Interface mutations in a minibinder against a Curtobacterium pyridoxamine 5'-phosphate oxidase family protein

The starting design is an 89-residue minibinder that lays three strands against strands and loops of its target, a pyridoxamine 5'-phosphate oxidase family protein from Curtobacterium. Its first helix rests beside a helical stretch of the target. All structures and binding outcomes here are computed predictions, not measurements.

Target sequence: MEAAATGPSNEAKDPRAQGAGGLDANPLDELVVTLDADQCWERLHRSRIARVAFRTQESLEIIPVNYVTETRKLAFATSSSVILDAVHSGREILMEVDEHDGWTAWSVVARGTAHIPDTRHVTAQRIRSMLATPKRATVVLEPTSVTGRLFDQAAP

Starting design: MSKEEIKELAKLIAKEIKELSKEYKVPELKGNLAADIFEGEYELWFSFLDGKGTPHFIPLFLPGSVSKEDAKELLEAVVEYFNENYANN

The predicted pose of the binder on its target:
């Protein structure tokens, strides 16, 4: 069993779902599907919140951000020194996104290194108070890996 | 904000985006609405592909007094005005 072991169905059911006599009678099964790259990007494009994960010297960090996508890249703004340090040092960044709607759930993880483009924000003299001073940098991730899973859920 | 104020501001923003993107041929400007999770202020994210297929992002951070409805309307107005007046020109 190679990549098909991505879900709870590794061809064997849990030997002990609870129930009468230590075994459950009819546990609810879920169908798990591996998403291809196009399916992953379609979902990433429609969602708004990611969890940014990365390593520091002594810890693993997960920080939520709002993000946008364009042509297989993700972007978000941050003032987090911890995120900016990871980007500047070339550390691997993961962005995880998941959603569910009562019938299905999915998760996608994008991995790679990110950069801070030398991009000028809209700061025109005619657009008052809309742009902060550079307390937030734009971070762009062009992932080297995007993987995802979708699973069906029975309605309660 | 009034509808008139949003339209006038959208023209100014679209013009600024045109100036920021003047090095490129921009066939289409796209827009997305986001929010700063910690402060709850809305962000307008404009993006386009240049002639080499490289995406460019131009964010605009709105003050906290701007409602979600006004932010969305402003985003849509900027994108519409830019694409009608500046895209593929």
């Amino acid at each position: 069993m190679e990549a098909a072991a991505t879900g709870p169905s590794n061809e064997a059911k849990d030997p002990r779902a609870q129930g009468a006599g230590g075994l459950d009678a009819n546990p609810l099964d879920e169908l798990v599907v591996t998403l291809d790259a196009d399916q992953c990007w379609e979902r990433l494009h429609r969602s708004r919140i990611a969890r940014v994960a990365f390593r520091t010297q002594e810890s693993l960090e997960i920080i939520p951000v709002n993000y946008v996508t364009e042509t297989r890249k993700l972007a978000f703004a941050t003032s987090s020194s911890v995120i900016l340090d990871a980007v500047h040092s070339g550390r691997e960044i993961l962005m995880e996104v998941d959603e569910h709607d009562g019938w299905t759930a999915w998760s996608v993880v994008a991995r790679g290194t990110a950069h801070i483009p030398d991009t000028r924000h809209v700061t025109a003299q005619r657009i008052r108070s809309m742009l902060a001073t550079p307390k937030r940098a734009t971070v762009v991730l062009e992932p080297t890996s995007v993987t995802g899973r979708l699973f069906d859920q029975a309605a309660p | 904000m009034s509808k008139e104020e949003i339209k006038e501001l959208a023209k100014l923003i679209a013009k600024e985006i045109k100036e920021l993107s003047k090095e490129y041929k921009v066939p289409e400007l796209k827009g997305n609405l986001a929010a700063d999770i910690f402060e709850g202020e809305y962000e307008l994210w404009f993006s386009f592909l240049d002639g080499k297929g490289t995406p460019h992002f131009i964010p605009l951070f709105l003050p906290g007094s701007v409602s979600k409805e006004d932010a969305k309307e402003l985003l849509e107005a900027v994108v519409e005005y830019f694409n009608e007046n500046y895209a593929n020109n």

Binder residues Trp45 and Phe57 lie on the target's sheet around Val68 and Ala75, while binder Asp36 and Glu43 form salt bridges with target Arg136. Each candidate is made from the running best, initially this design. Residues below are the binder's unless assigned to the target.

W45V with I58V probably leaves the binder holding the target far less tightly, as modelled. Trp45, on strand 2, covers target Val68, Ala75, Phe76, Ala77 and Thr138, whereas Ile58 on strand 3 only grazes target Val122. The candidate cannot be placed reliably. Valine is plausibly too small to cover the tryptophan's patch, although neither mutation is isolated.

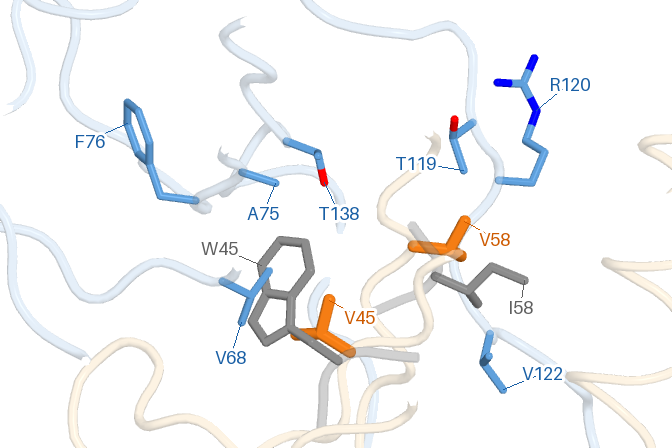
W45V and I58V laid onto the earlier pose near target Val68, Ala75 and Val122, with old side chains gray, new ones orange and target residues blue. Throughout, dashed lines are the polar contacts of just the one model drawn; the discussion ignores those that don't recur across predictions.

The predicted affinity conferred by D36Q, W45I and L60K trails that of the running best by a wide margin, and no dependable complex emerges. Position 36 loses the charge that pairs with target Arg136, position 45 loses its ring, and lysine replaces a leucine lying against target Val122 and Leu131. Any of these could be costly.

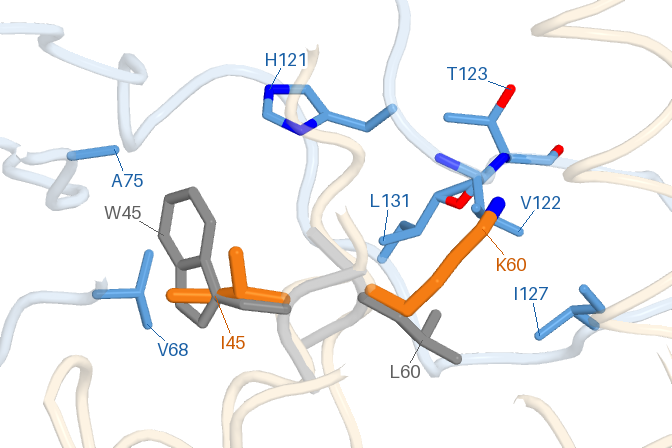
W45I and L60K on the earlier pose, with target Val68, Ala75, Val122 and Leu131.

In this model, K30I with F57D appears to leave the binder much worse at binding, with no settled placement. Lys30 on strand 1 only brushes target Glu70, but Phe57 on strand 3 sits among target Val68, Ala75, Val140 and their neighbors. Burying a carboxylate on that largely nonpolar surface is a likely liability.

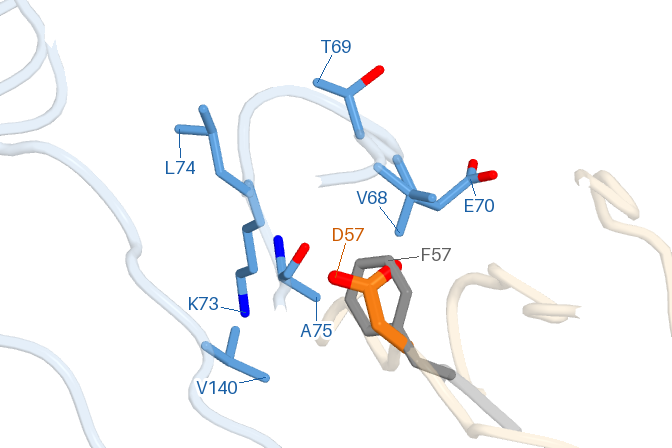
F57D on the earlier pose, with target Val68, Glu70, Ala75 and Val140.

Comparing F57N plus P63T with the running best gives a large predicted advantage to the running best. The candidate's position is uncertain. Asparagine, though neutral, is small and polar and probably cannot replace the ring's packing, while the loop also gives up the proline resting on target Met130.

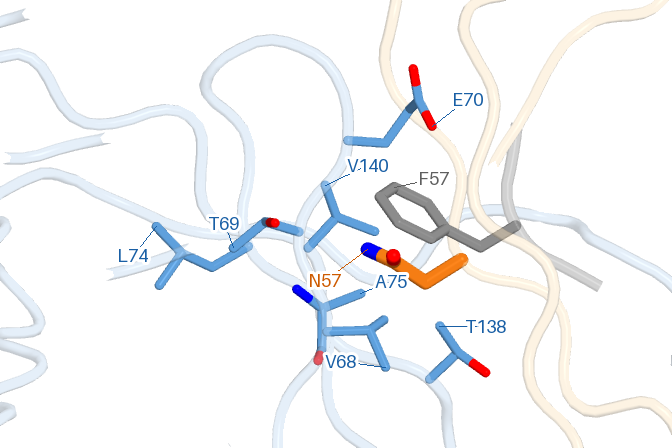
F57N on the earlier pose, with target Val68, Ala75 and Val140.

One would expect the candidate carrying L20I and A34T to bind far more tightly than the running best. On helix 1, Leu20 lies against target Val122, whereas Ile20 just reaches target Thr123. On strand 1, Ala34 hardly meets target Asn66, but the larger Thr34 engages target Arg48 and Val68. The binder shifts, bringing Phe38 onto target Ile49 and Leu62 onto target Ala77 and Arg136. The new packing may outweigh the loss of both salt bridges to target Arg136. Both mutations are carried forward.

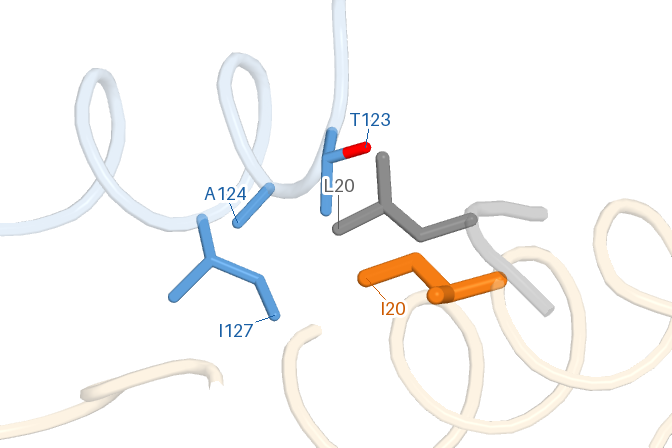
L20I near target Thr123, Ala124 and Ile127, with the old binder laid onto the new pose.

N32Q, D36N and L60I together probably tighten binding in the prediction. Asn32 on strand 1 has no stable partner, while the longer Gln32 lies against target Val68 and hydrogen-bonds to the backbone of target Thr69. Position 36 moves from target Arg48 to target Asn66, and Ile60 firms up a marginal contact with target Leu131. The pose shifts again, adding salt bridges from Lys30 to target Glu70 and from Glu41 to target Arg136, though Leu62 loses its packing. Glutamine's reach may help, but the gain belongs to the set, and all three are kept.

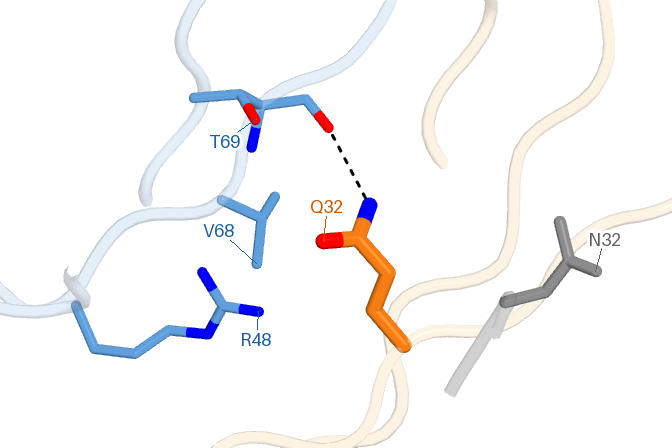
N32Q with target Arg48, Val68 and Thr69.

The computed affinity conferred by L33A and F57W about equals that of the running best, which is retained. Position 33 only skims target Arg48 with either side chain. Trp57 keeps the phenylalanine's partners and adds target Thr69 and Lys73, but Asn36 comes off target Asn66 and Ile37 off target Ile49. The gains and losses may cancel.

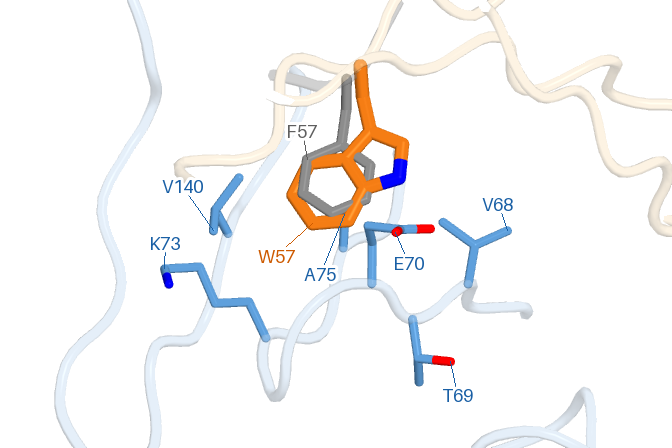
F57W with target Val68, Thr69, Lys73 and Val140.

As modelled, L12F with E16W appears to leave the binder far worse at binding. On helix 1, Phe12 turns leucine's faint contact with target Ile127 into packing against target Ile127, Met130 and Leu131, and Trp16 meets target Ile127 as the glutamate does. The binder moves, however, separating Lys30 from target Glu70 and Gln32 from target Val68. The added bulk on the helix may pull strand 1 out of position.

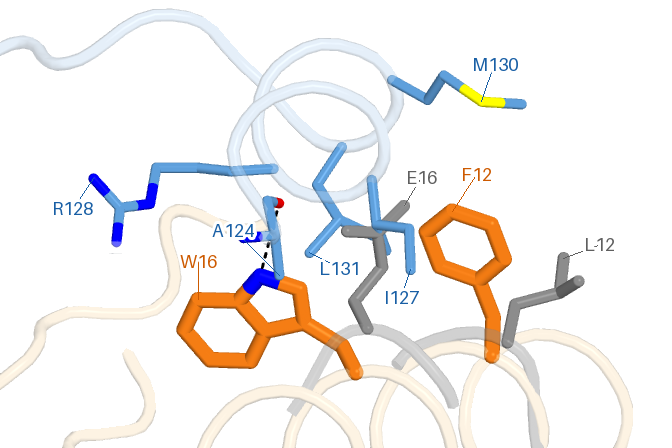
L12F and E16W near target Ile127, Met130 and Leu131, with the old binder laid onto the new pose.

For L12F plus F61L against the running best, the predicted advantage goes to the candidate, and both mutations are carried forward. Phe12 spreads across Arg126, Ile127 and Met130 of the target helix. On strand 3, Leu61 keeps the phenylalanine's contacts with target Pro134 and Arg136, trades target Ala77 for Thr133, and makes a backbone hydrogen bond with target Thr133 in place of Ala132. Pro63 also gains target Thr133. Since Phe12 is accommodated here, Trp16, alone or crowded beside it, is the likelier problem in the previous candidate.

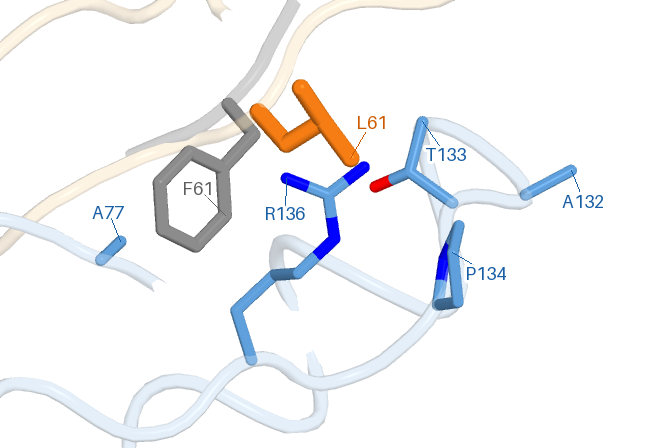
F61L with target Ala132, Thr133, Pro134 and Arg136.

The candidate with A35L, E39K and L49Y is expected to bind far more weakly than the running best, and it finds no convincing pose. Glu39, in a loop, now pairs with target Arg136, so lysine would put like charges together. Ala35 lightly touches target Asn66, as Leu49 does target Glu70 and Thr71, and their larger replacements might also fit poorly.

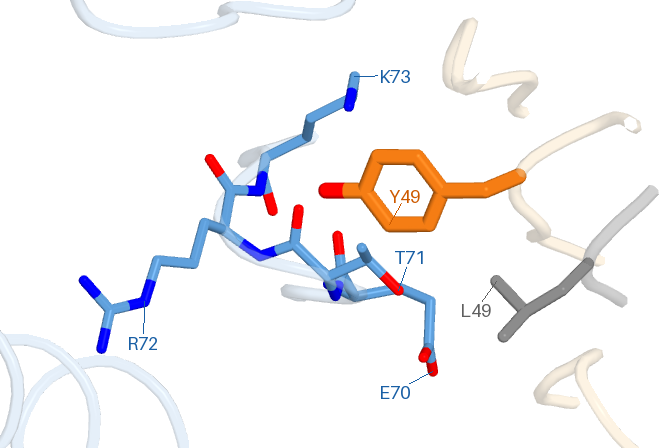
L49Y on the earlier pose, with target Glu70, Thr71 and Lys73.

K30H with F57W probably leaves the modelled binder holding less tightly. His30 retains only a glancing contact with target Glu70, where lysine makes a salt bridge. Trp57 again adds target Thr69 and Lys73, but Gln32 loses its hydrogen bond and Pro55 leaves target Thr71. Because F57W is part of an earlier tie, the lost charge pair is the more plausible cause, although the backgrounds differ.

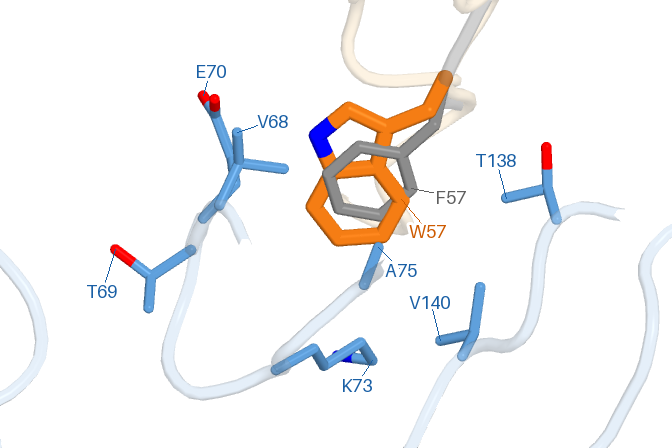
F57W with target Thr69, Glu70, Lys73 and Ala75.

The predicted affinity with E16R and E23D falls far below that of the running best, with no reliable bound arrangement. Glu16 lies against target Arg126 and Ile127 and forms a salt bridge with the former, while loop residue Glu23 has no lasting contact. Repulsion between the two arginines is a reasonable explanation.

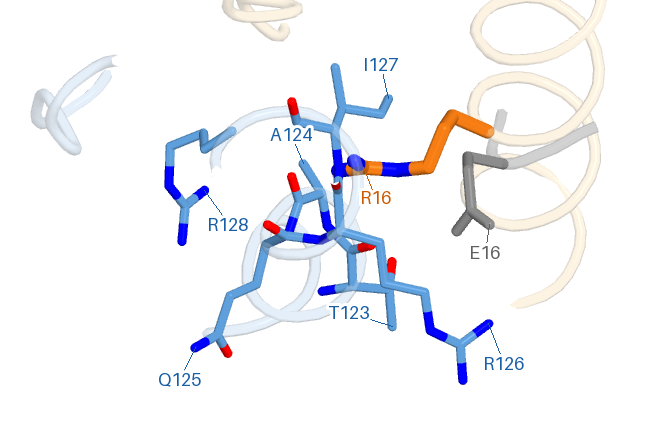
E16R on the earlier pose, with target Thr123, Arg126 and Ile127.

In this model, I37E with L61F appears to make binding much worse, leaving the pose in doubt. Ile37 makes a backbone hydrogen bond with target Asn66, and a charged side chain may unsettle this loop. L61F replaces the leucine fitted against target Thr133 and Pro134, but earlier running bests dock with Phe61, so suspicion leans toward the glutamate.

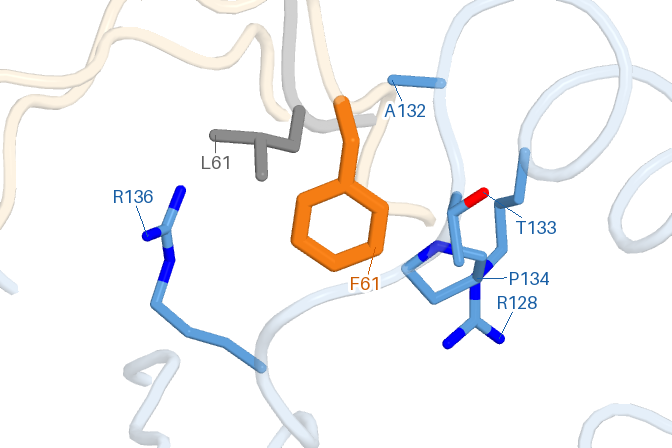
L61F with target Thr133, Pro134 and Arg136.

Between W45F plus L61F and the running best, the computed advantage lies heavily with the running best. No trustworthy pose results. Phenylalanine keeps position 45 aromatic but may be too small to span the patch formed by target Val68, Ala75, Phe76, Ala77 and Thr138. Losing the fit of Leu61 to the target loop may contribute.

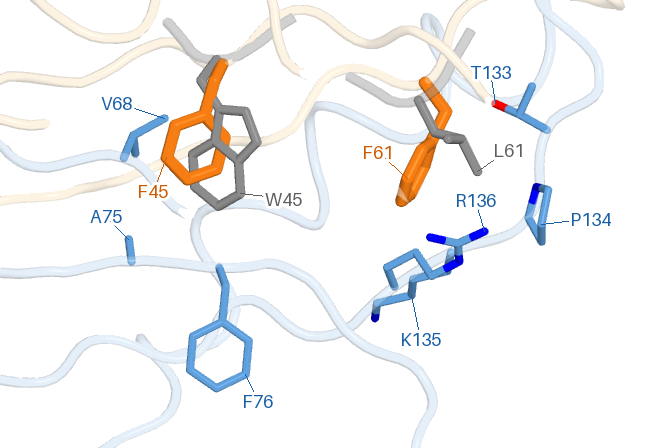
W45F and L61F on the earlier pose, with target Val68, Phe76, Thr133 and Pro134.

One would expect K30N, Q32W and F57L together to weaken binding greatly, and the candidate cannot be positioned with confidence. The mutations remove the charge facing target Glu70, the amide that bonds to the backbone of target Thr69, and the ring lying on target Val68, Ala75 and Val140. Their separate costs are unresolved.

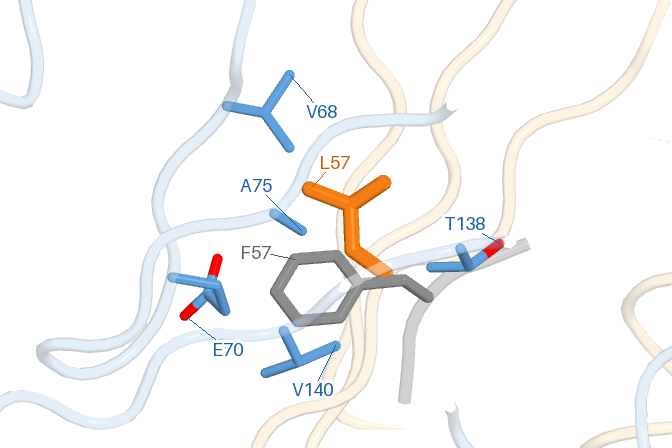
F57L on the earlier pose, with target Val68, Ala75 and Val140.

I20L with E43I probably leaves predicted binding far looser. Ile20 now contacts target Thr123 and Ala124, and Leu20 keeps only the former. On strand 2, Ile43 finds no steady partner where glutamate pairs with target Arg136. The binder shifts, with Glu23 gaining target Thr123 while Phe12 leaves target Arg126 and Ile127. Either the altered branching or the lost charge could drive this.

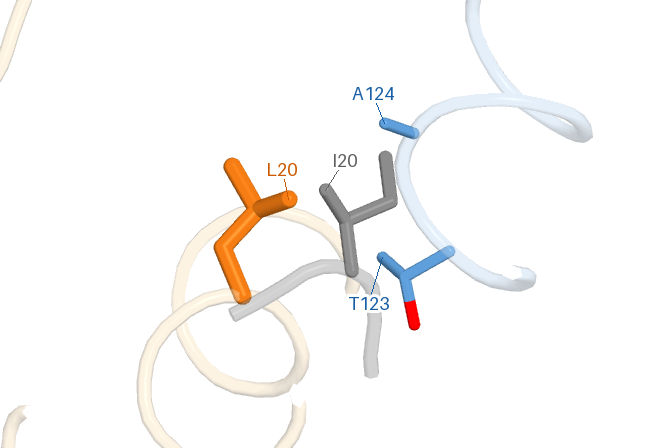
I20L near target Thr123 and Ala124, with the old binder laid onto the new pose.

The best design overall carries L12F, L20I, N32Q, A34T, D36N, L60I and F61L. It is predicted to bind far better than the start, through a confidently modelled interface.

Final design: MSKEEIKELAKFIAKEIKEISKEYKVPELKGQLTANIFEGEYELWFSFLDGKGTPHFIPILLPGSVSKEDAKELLEAVVEYFNENYANN

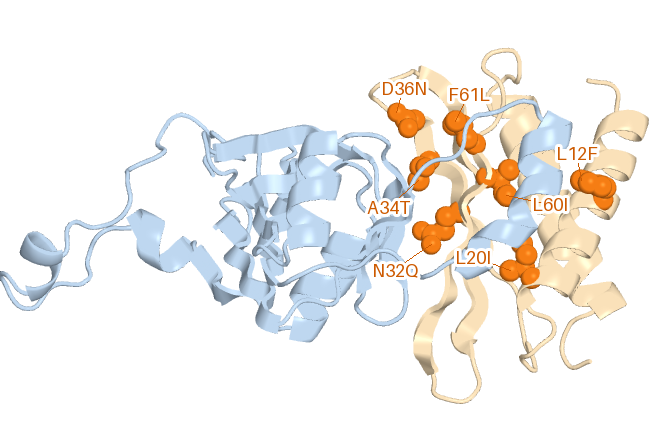
The final complex, with the target pale blue, the binder pale orange and side chains that differ from the start as orange spheres.

The predictions favor large aromatic side chains on the target's sheet around Val68 and Ala75: tryptophan at binder position 45 and phenylalanine at 57, where tryptophan brings no evident gain. Against the target helix they favor nonpolar Leu9, Phe12, Ile13, Ile20 and Ile60, with Leu61 and Pro63 on the following target loop. Around this packing they favor matched polar groups, with Glu16 facing target Arg126, Lys30 facing target Glu70, Glu39 and Glu43 facing target Arg136, and Gln32 reaching the backbone of target Thr69. They disfavor smaller or polar residues at 45 and 57, tryptophan at 16 beside Phe12, an acid at 37, and removing or reversing those paired charges. Because every candidate combines mutations, each preference at a single position remains an inference.